# Mutating a nanobody against a polymerase beta nucleotidyltransferase domain

The target is a polymerase beta nucleotidyltransferase domain-containing protein from Desulfobacteraceae, and the sequence used may represent only one domain of it. Its binding site is mostly helical and mixes hydrophobic side chains with charged and polar ones.

Target sequence: MTEDKKMIENLKKIFHELQHYFIFVYLFGSLARKDHTESSDLDIAVYVEENIKQDYFDIKSELYLQLSRALKINRIDIVVMNQCQNLMLLNNIITHGQLIYEKDQSARIEYEQKISHNAIDFKHQRKRVMGV

The binder was a nanobody (VHH) of 117 residues.

Starting sequence: QVQLVESGGGLVQSGDSLRLSCTASGRSISSFIMGWYRQAPGKRRELVADIPIVDNTNYADSVKGRFTISRDNTKDTVYLQMNSLKPEDTAVYYCNAEQLLPSGEYWGKGTQVTVSS

Here is the predicted structure of the unmutated complex.
């Protein structure tokens, strides 16, 4: 079993145990694309359950600790998609990322369609302003 | 709420083995980081070993190769197999359960391990 395959299996197991917090989760960055860049960072994007009482900063911090200790890695980036305003990043995640956990497929597809449409609109607006 | 009960401590001789058990009640431990800590007289409590949700165990340098932590989620029990015991392993050993979402931590009352030369 490759280290990447083992890592993904461990991630799926961890998020299954944390299913009360997350609706869907993507792995993105070099690990998701199997791009063997110098970055060994783990890049995780999460969509948090709507009625969670903890704020997103606390959830992000606690998830970081859980992943770091469970996987013995130090360079972890976590994107909380619910509050992320970087449309190009979000579009890249839904287009090129690997889905590793999903509780509600309809919610995920609806979200993906929203981000895709907003990314297209943003690119059109940027093109008009900058002449590119 | 989680209650943790340790067992298996005692008086042994240098070189002996001992197995500690910690049984949880109240909630399943499957989503906890389970751990063993110890406190020798006059010293601070220190991590001995922990085991997260996945089997990526961690050990203090002083016990690597001699101690093994394991968990059985079906019995809500975590174990510490202690081999090649030394007098410096003498301490009260505490079971710990750490929940990270939401944040929470639970401790057992401890079990005494005494290793004579």
């Amino acid at each position: 079993m490759t280290e990447d395959k083992k890592m993904i299996e461990n991630l799926k197991k961890i998020f299954h145990e944390l299913q009360h917090y997350f609706i869907f989760v993507y792995l993105f960055g070099s690990l998701a694309r199997k791009d063997h860049t110098e970055s060994s960072d783990l890049d995780i994007a999460v969509y948090v359950e709507e009625n969670i009482k903890q704020d997103y900063f606390d959830i992000k911090s606690e998830l970081y600790l859980q992943l770091s200790r469970a996987l013995k890695i130090n360079r972890i980036d976590i994107v909380v998609m619910n509050q992320c305003q970087n449309l190009m990043l979000l579009n890249n995640i839904i287009t090129h990322g690997q889905l590793i956990y999903e509780k509600d497929q309809s919610a995920r597809i609806e979200y993906e369609q929203k981000i895709s449409h907003n990314a297209i609109d943003f690119k059109h607006q940027r093109k008009r302003v900058m002449g590119v | 709420q989680v209650q943790l009960v340790e067992s298996g401590g005692g008086l042994v001789q240098s070189g002996d083995s001992l197995r500690l058990s910690c049984t949880a009640s109240g909630r399943s431990i499957s989503s906890f980081i389970m751990g063993w800590y110890r406190q020798a007289p006059g010293k601070r409590r220190e991590l001995v070993a922990d085991i997260p949700i996945v089997d990526n165990t961690n050990y203090a340098d002083s016990v690597k190769g001699r101690f093994t932590i394991s968990r059985d989620n079906t019995k809500d029990t975590v174990y510490l197999q202690m081999n090649s015991l030394k007098p410096e392993d003498t301490a009260v050993y505490y079971c710990n359960a750490e929940q990270l979402l939401p944040s929470g931590e639970y401790w057992g009352k401890g079990t005494q391990v005494t290793v004579s030369s």

Residues are numbered sequentially along each chain, without an antibody numbering scheme. The site takes in target helical segments from Asn10 to Tyr21 and from Asp58 to Leu71, with the loop residues Gln54 and Lys72 nearby.

All structures and outcomes here came from computation, and none was measured by experiment. Each candidate was made by mutating the running best, initially the starting nanobody, and was then compared with it.

## N56I

With N56I in CDR2, the modelled interface deteriorated. The binder's Asn56 had hydrogen-bonded to the backbone of target Ala70 and rested against Ala70 and Lys72. Isoleucine has no polar side-chain group to make that bond, which may explain why the candidate could not be placed reliably on the target.

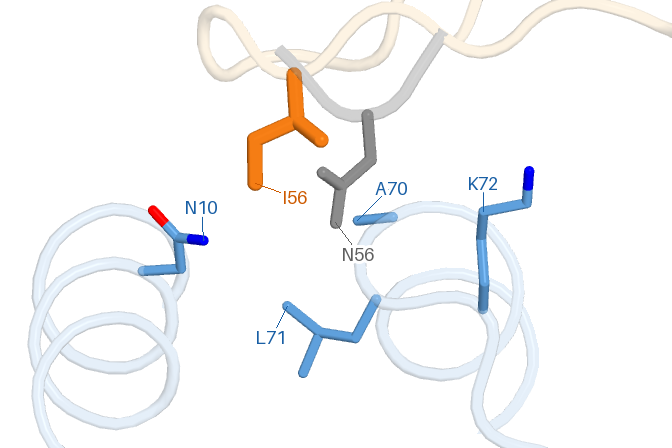
N56I near target Ala70, Leu71 and Lys72, with the old side chain in gray, the new one in orange and target residues in blue. Each close-up shows one of several predicted models, with close polar atoms joined by dashes; the text goes by what most predictions agree on, which may be fewer bonds.

## E98Y + L101M + S103H

This set of CDR3 mutations was computed to be unfavorable. The binder's Glu98 had formed a salt bridge with target Arg69. Its Leu101 had nestled among target Leu18, Tyr21, Phe22, Ile59 and Glu62, while its Ser103 only grazed the surface. No dependable binding mode emerged. Losing the charge pair or disturbing the leucine's fit could each have mattered, but their effects could not be separated.

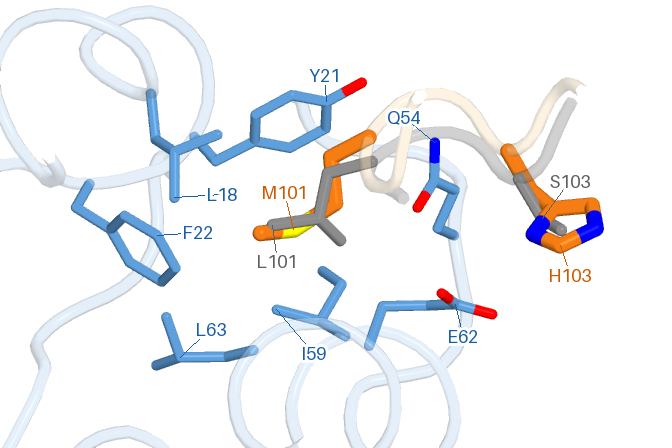
L101M and S103H, shown with target Leu18, Tyr21, Phe22, Gln54, Ile59 and Glu62.

## V54S

Predicted affinity decreased sharply with V54S. In CDR2, the binder's Val54 had bridged the site's helical segments, touching target Asn10, Lys13 and Ile14 on one side and Ala70 on the other. Serine is smaller and polar, and probably could not replace this nonpolar packing. The candidate's position on the target became uncertain.

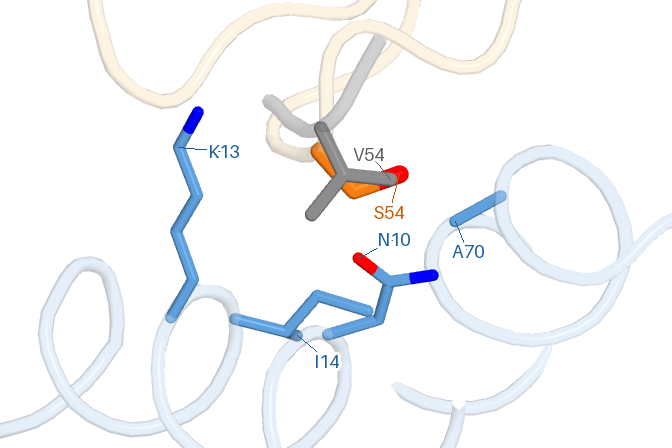
V54S among target Asn10, Lys13, Ile14 and Ala70.

## L100G

L100G was inferior by the score. The binder's Leu100, in CDR3, had lain against target Leu65 and Gln66. Glycine removes the side chain and makes the backbone more flexible, and either change could account for the lack of a well-defined complex.

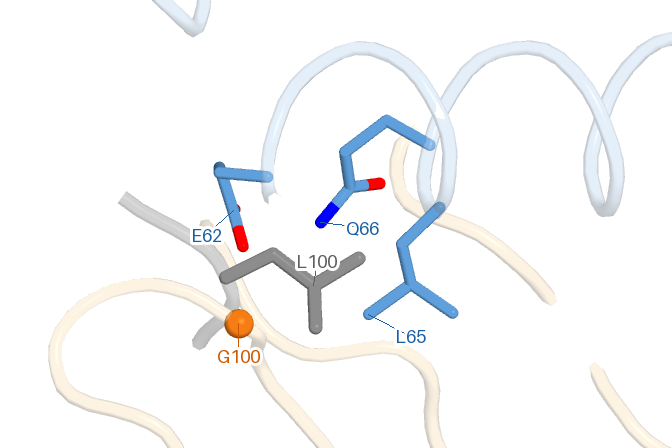
L100G beside target Glu62, Leu65 and Gln66.

## S31N + L100K + S103Y

The modelled interface deteriorated greatly under these mutations, one in CDR1 and two in CDR3. Both binder serines had been marginal to the interface, whereas its Leu100 covered target Leu65. A charged lysine is a plausible mismatch for that hydrophobic neighbor, though the bulkier replacements for the serines may also have interfered. No convincing arrangement was found, and the starting nanobody remained the running best.

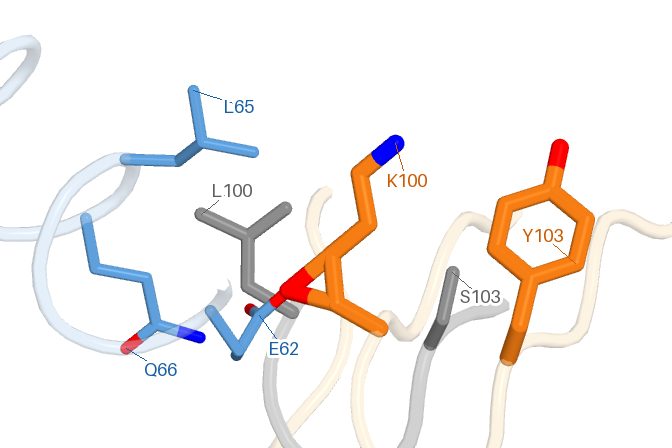
L100K and S103Y, shown with target Glu62, Leu65 and Gln66.

## S31P

Predicted affinity increased with S31P in CDR1. Like the serine before it, the binder's Pro31 only brushed target Glu17 and Gln66, so the contact changes lay elsewhere. Binder Ile53 gained packing and a backbone hydrogen bond with target Lys13, and binder Leu100 reached target Arg69, although the backbone bond from binder Leu101 to target Tyr21 was lost.

Proline restricts backbone motion and may have steadied the loop in a useful shape. S31P was carried forward.

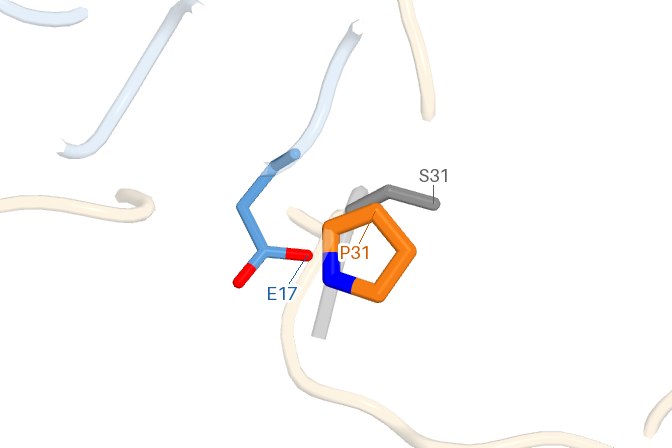
S31P next to target Glu17.

## E98F

On the Pro31 background, E98F was computed to be strongly unfavorable. It removed the salt bridge between the binder's Glu98 and target Arg69, and the modelling no longer settled on a trustworthy complex. In this sequence, an aromatic ring apparently could not make up for the lost charge pair.

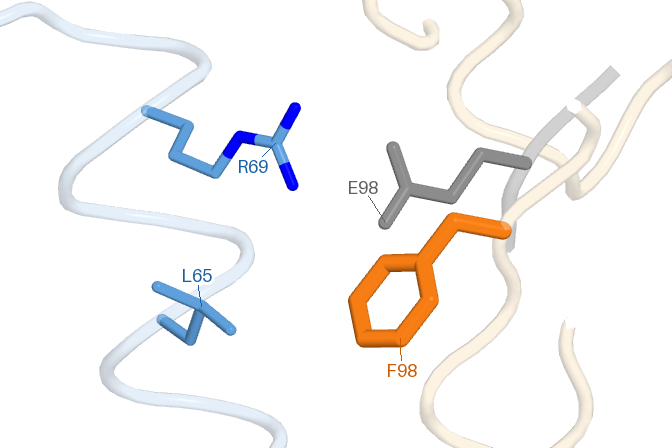
E98F near target Leu65 and Arg69.

## T57A + E98F + Q99R

This combination was superior by the score and became the running best. The binder's Phe98 gave up the salt bridge to target Arg69 and lay against target Leu65. Its Ala57 kept the hydrogen bond to target Lys72, which ran through the backbone and did not require threonine. Its Arg99 lightly touched target Glu62, Leu65 and Gln66, where Gln99 had made no lasting contact.

Binder Ile33 also gained contact with target Leu65 and Gln66, and binder Pro52 with target Arg69. Meanwhile, binder Ile53 let go of target Lys13, and binder Leu100 of target Gln66.

Since E98F alone had fared so poorly, its effect evidently depended on T57A, Q99R or both. One possibility is that Arg99 complemented the nearby acidic target Glu62, but no candidate isolated that effect. A mutation rejected alone can still belong in a favorable combination.

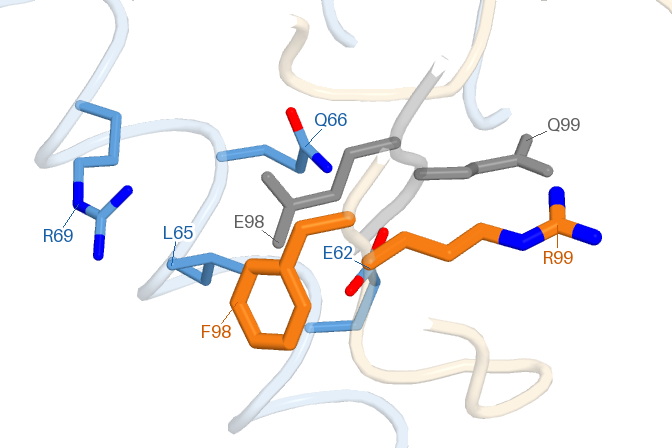
E98F and Q99R, shown with target Glu62, Leu65, Gln66 and Arg69.

## I53V

Shortening a CDR2 side chain through I53V decreased predicted affinity. The binder's Ile53 had touched target Ile14, Glu17 and Gln66. Valine retained Ile14 and Glu17 but no longer reached Gln66, and binder Ile33 lost that contact too. The extra carbon of isoleucine seemed to help span the helices.

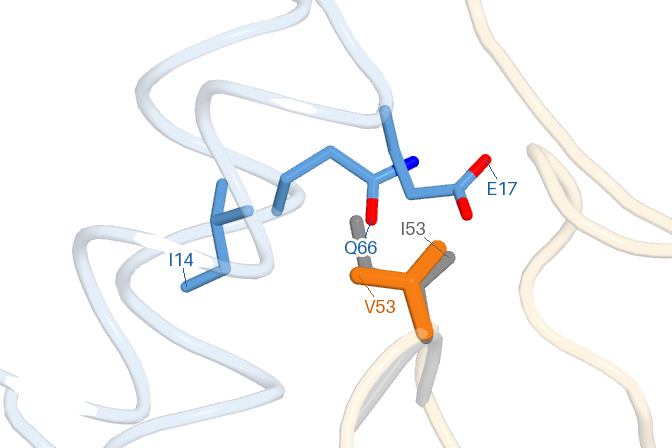
I53V among target Ile14, Glu17 and Gln66.

## I33T

I33T in CDR1 was far inferior by the score. The binder's Ile33 had sat against target Leu65, Gln66 and Arg69, and with threonine the docking became unreliable. Threonine keeps the branched shape but is shorter and carries a hydroxyl group, so it probably covered this surface poorly. Even polar residues such as glutamine and arginine have carbon-rich stems that suit a hydrophobic partner.

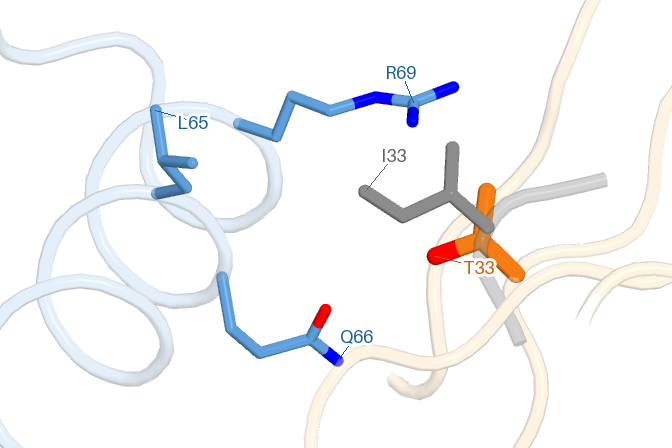
I33T facing target Leu65, Gln66 and Arg69.

## P52N + N58S + R99N

Together, these mutations were computed to be highly unfavorable. In CDR2, the binder's Pro52 had fitted against target Arg69 and Ala70, while its Asn58 only skimmed target Lys72. Its Arg99 in CDR3 had also made little contact. The candidate had no clear placement on the target. Losing the proline's packing and rigidity was a reasonable suspect, but this candidate could not single out a cause.

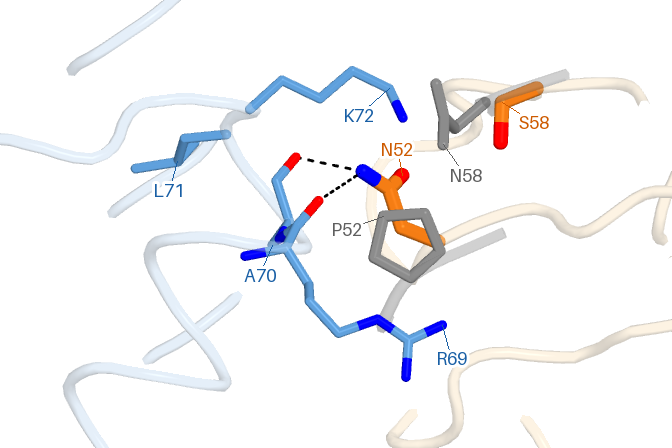
P52N and N58S, shown with target Arg69, Ala70, Leu71 and Lys72.

## P52F

P52F by itself caused a large decrease in predicted affinity. The compact ring of the binder's Pro52 had met target Arg69 and Ala70, and phenylalanine yielded no credible complex. Hydrophobicity alone was therefore insufficient. Both this result and the earlier one with asparagine were consistent with a need for proline's small size or backbone constraint.

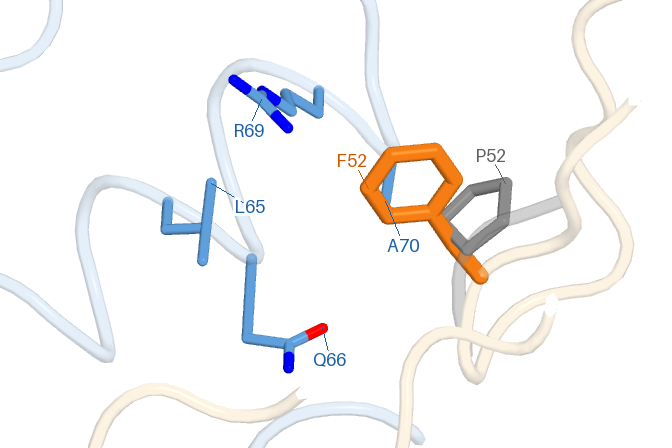
P52F near target Leu65, Gln66, Arg69 and Ala70.

## S30R + F98R + L100Y

The modelled interface deteriorated with this trio. In CDR1, the binder's Arg30 turned a hydrogen bond with target Glu17 into a salt bridge. Its Arg98, however, gave up the phenylalanine's contact with target Leu65 and brought a positive charge close to target Arg69.

In the running best, binder Leu100 had by then come to lie against target Ser61, Glu62 and Leu65, with a backbone hydrogen bond to Glu62. Tyr100 kept that bond but traded Leu65 for target Asp58. Contacts in CDR2 were also reshuffled, with both gains and losses. Charge repulsion and reduced coverage of target Leu65 may have outweighed the new salt bridge, though the individual effects remained unknown.

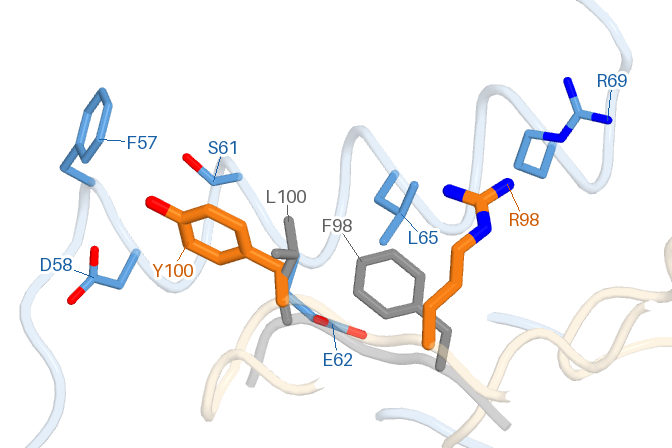
L100Y and F98R, shown with target Asp58, Ser61, Glu62, Leu65 and Arg69.

## L100I

The conservative mutation L100I was computed to be unfavorable. The binder's Ile100 touched the same target residues as leucine, namely Ser61, Glu62 and Leu65, and preserved the backbone bond to Glu62. The contacts did not explain the result. Isoleucine branches closer to the backbone, which may have altered the fit.

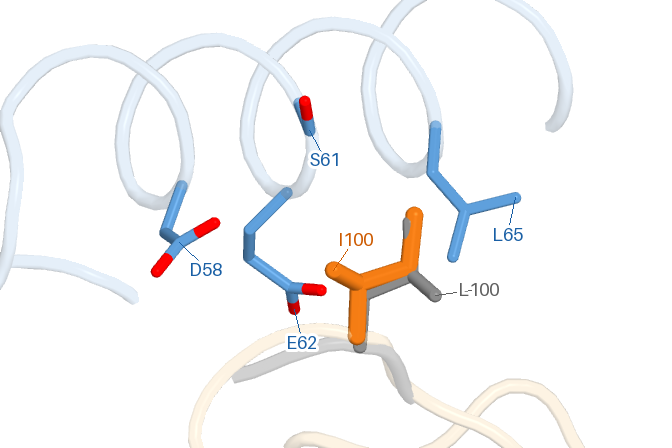
L100I beside target Asp58, Ser61, Glu62 and Leu65.

## N58S

The modelled interface improved with N58S alone, and the mutation was carried forward. Asparagine and serine at binder position 58 both made only glancing contact with target Lys72, so the contacts offered no explanation. The same mutation had appeared in a strongly unfavorable candidate with P52N and R99N, showing how a combination can conceal a useful change.

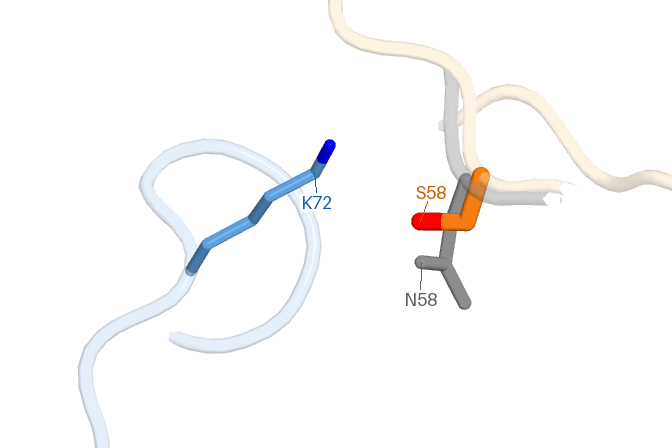
N58S next to target Lys72.

## L100G

Applied to the updated running best, L100G decreased predicted affinity. The binder's Leu100 had contacted target Ser61, Glu62 and Leu65 and made a backbone hydrogen bond to Glu62. Gly100 was left with only a faint touch on Glu62, and binder Ile33 lost contact with target Gln66. This time the complex could be modelled, and it suggested that the leucine both supplied packing and helped position the loop.

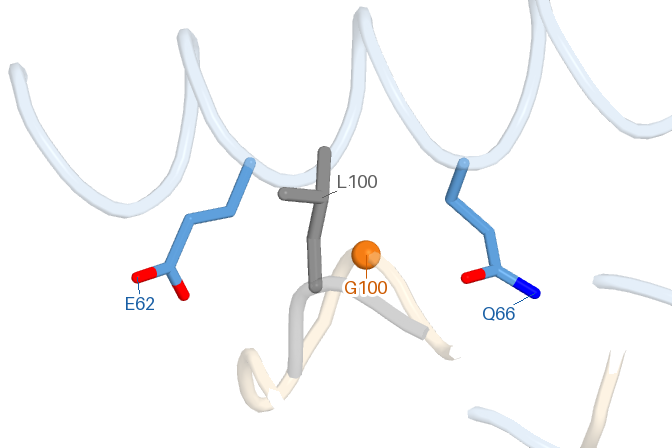
L100G near target Glu62 and Gln66, with the old binder laid onto the new pose.

## The resulting design

The best design overall carried S31P + T57A + N58S + E98F + Q99R. It was far superior to the starting nanobody by the score, and its interface was predicted with confidence.

Final sequence: QVQLVESGGGLVQSGDSLRLSCTASGRSISPFIMGWYRQAPGKRRELVADIPIVDNASYADSVKGRFTISRDNTKDTVYLQMNSLKPEDTAVYYCNAFRLLPSGEYWGKGTQVTVSS

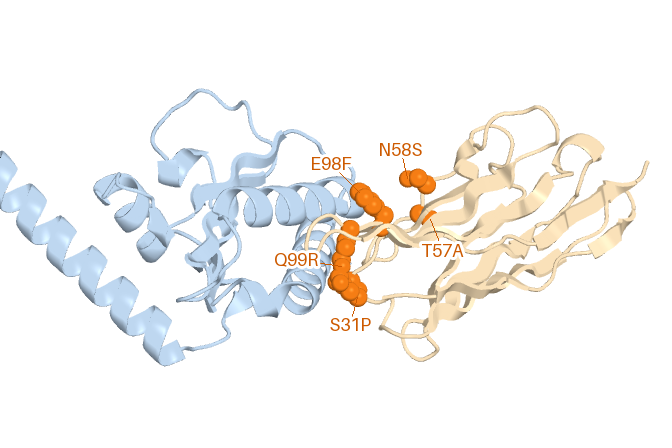
The whole final complex, with the target in pale blue, the binder in pale orange and the side chains that differ from the start as orange spheres.

## What this target wants from a binder

The predictions favor closely fitted hydrophobic side chains along the helices. Binder Ile33, Phe98 and Leu100 converged on target Leu65, while binder Ile53 and Val54 covered target Ile14 and its neighbors. Binder Pro52 supplied a compact ring against target Arg69 and Ala70. Binder Leu101 lay among target Tyr21, Ile59 and Glu62, although it was never mutated alone.

Around this core, the models favor hydrogen bonds, from binder Asn56 to target Ala70 and Lys72 and from binder Ser30 to target Glu17. The binder's backbone contributed too, with Pro31 bonding to target Gln66, Ala57 to Lys72, Leu100 to Glu62, and Leu101 to Tyr21 and Glu62. Proline at binder position 31 and serine at 58 were each preferred despite little side-chain contact, while Phe98 was favored only in the company of Ala57 and Arg99.

The predictions argue against smaller or more polar side chains at binder positions 33, 53 and 54, a bulky ring at 52, and a nonpolar replacement for Asn56. They also discourage replacing Leu100, even with isoleucine, and suggest caution with a positive charge at binder position 98, beside target Arg69.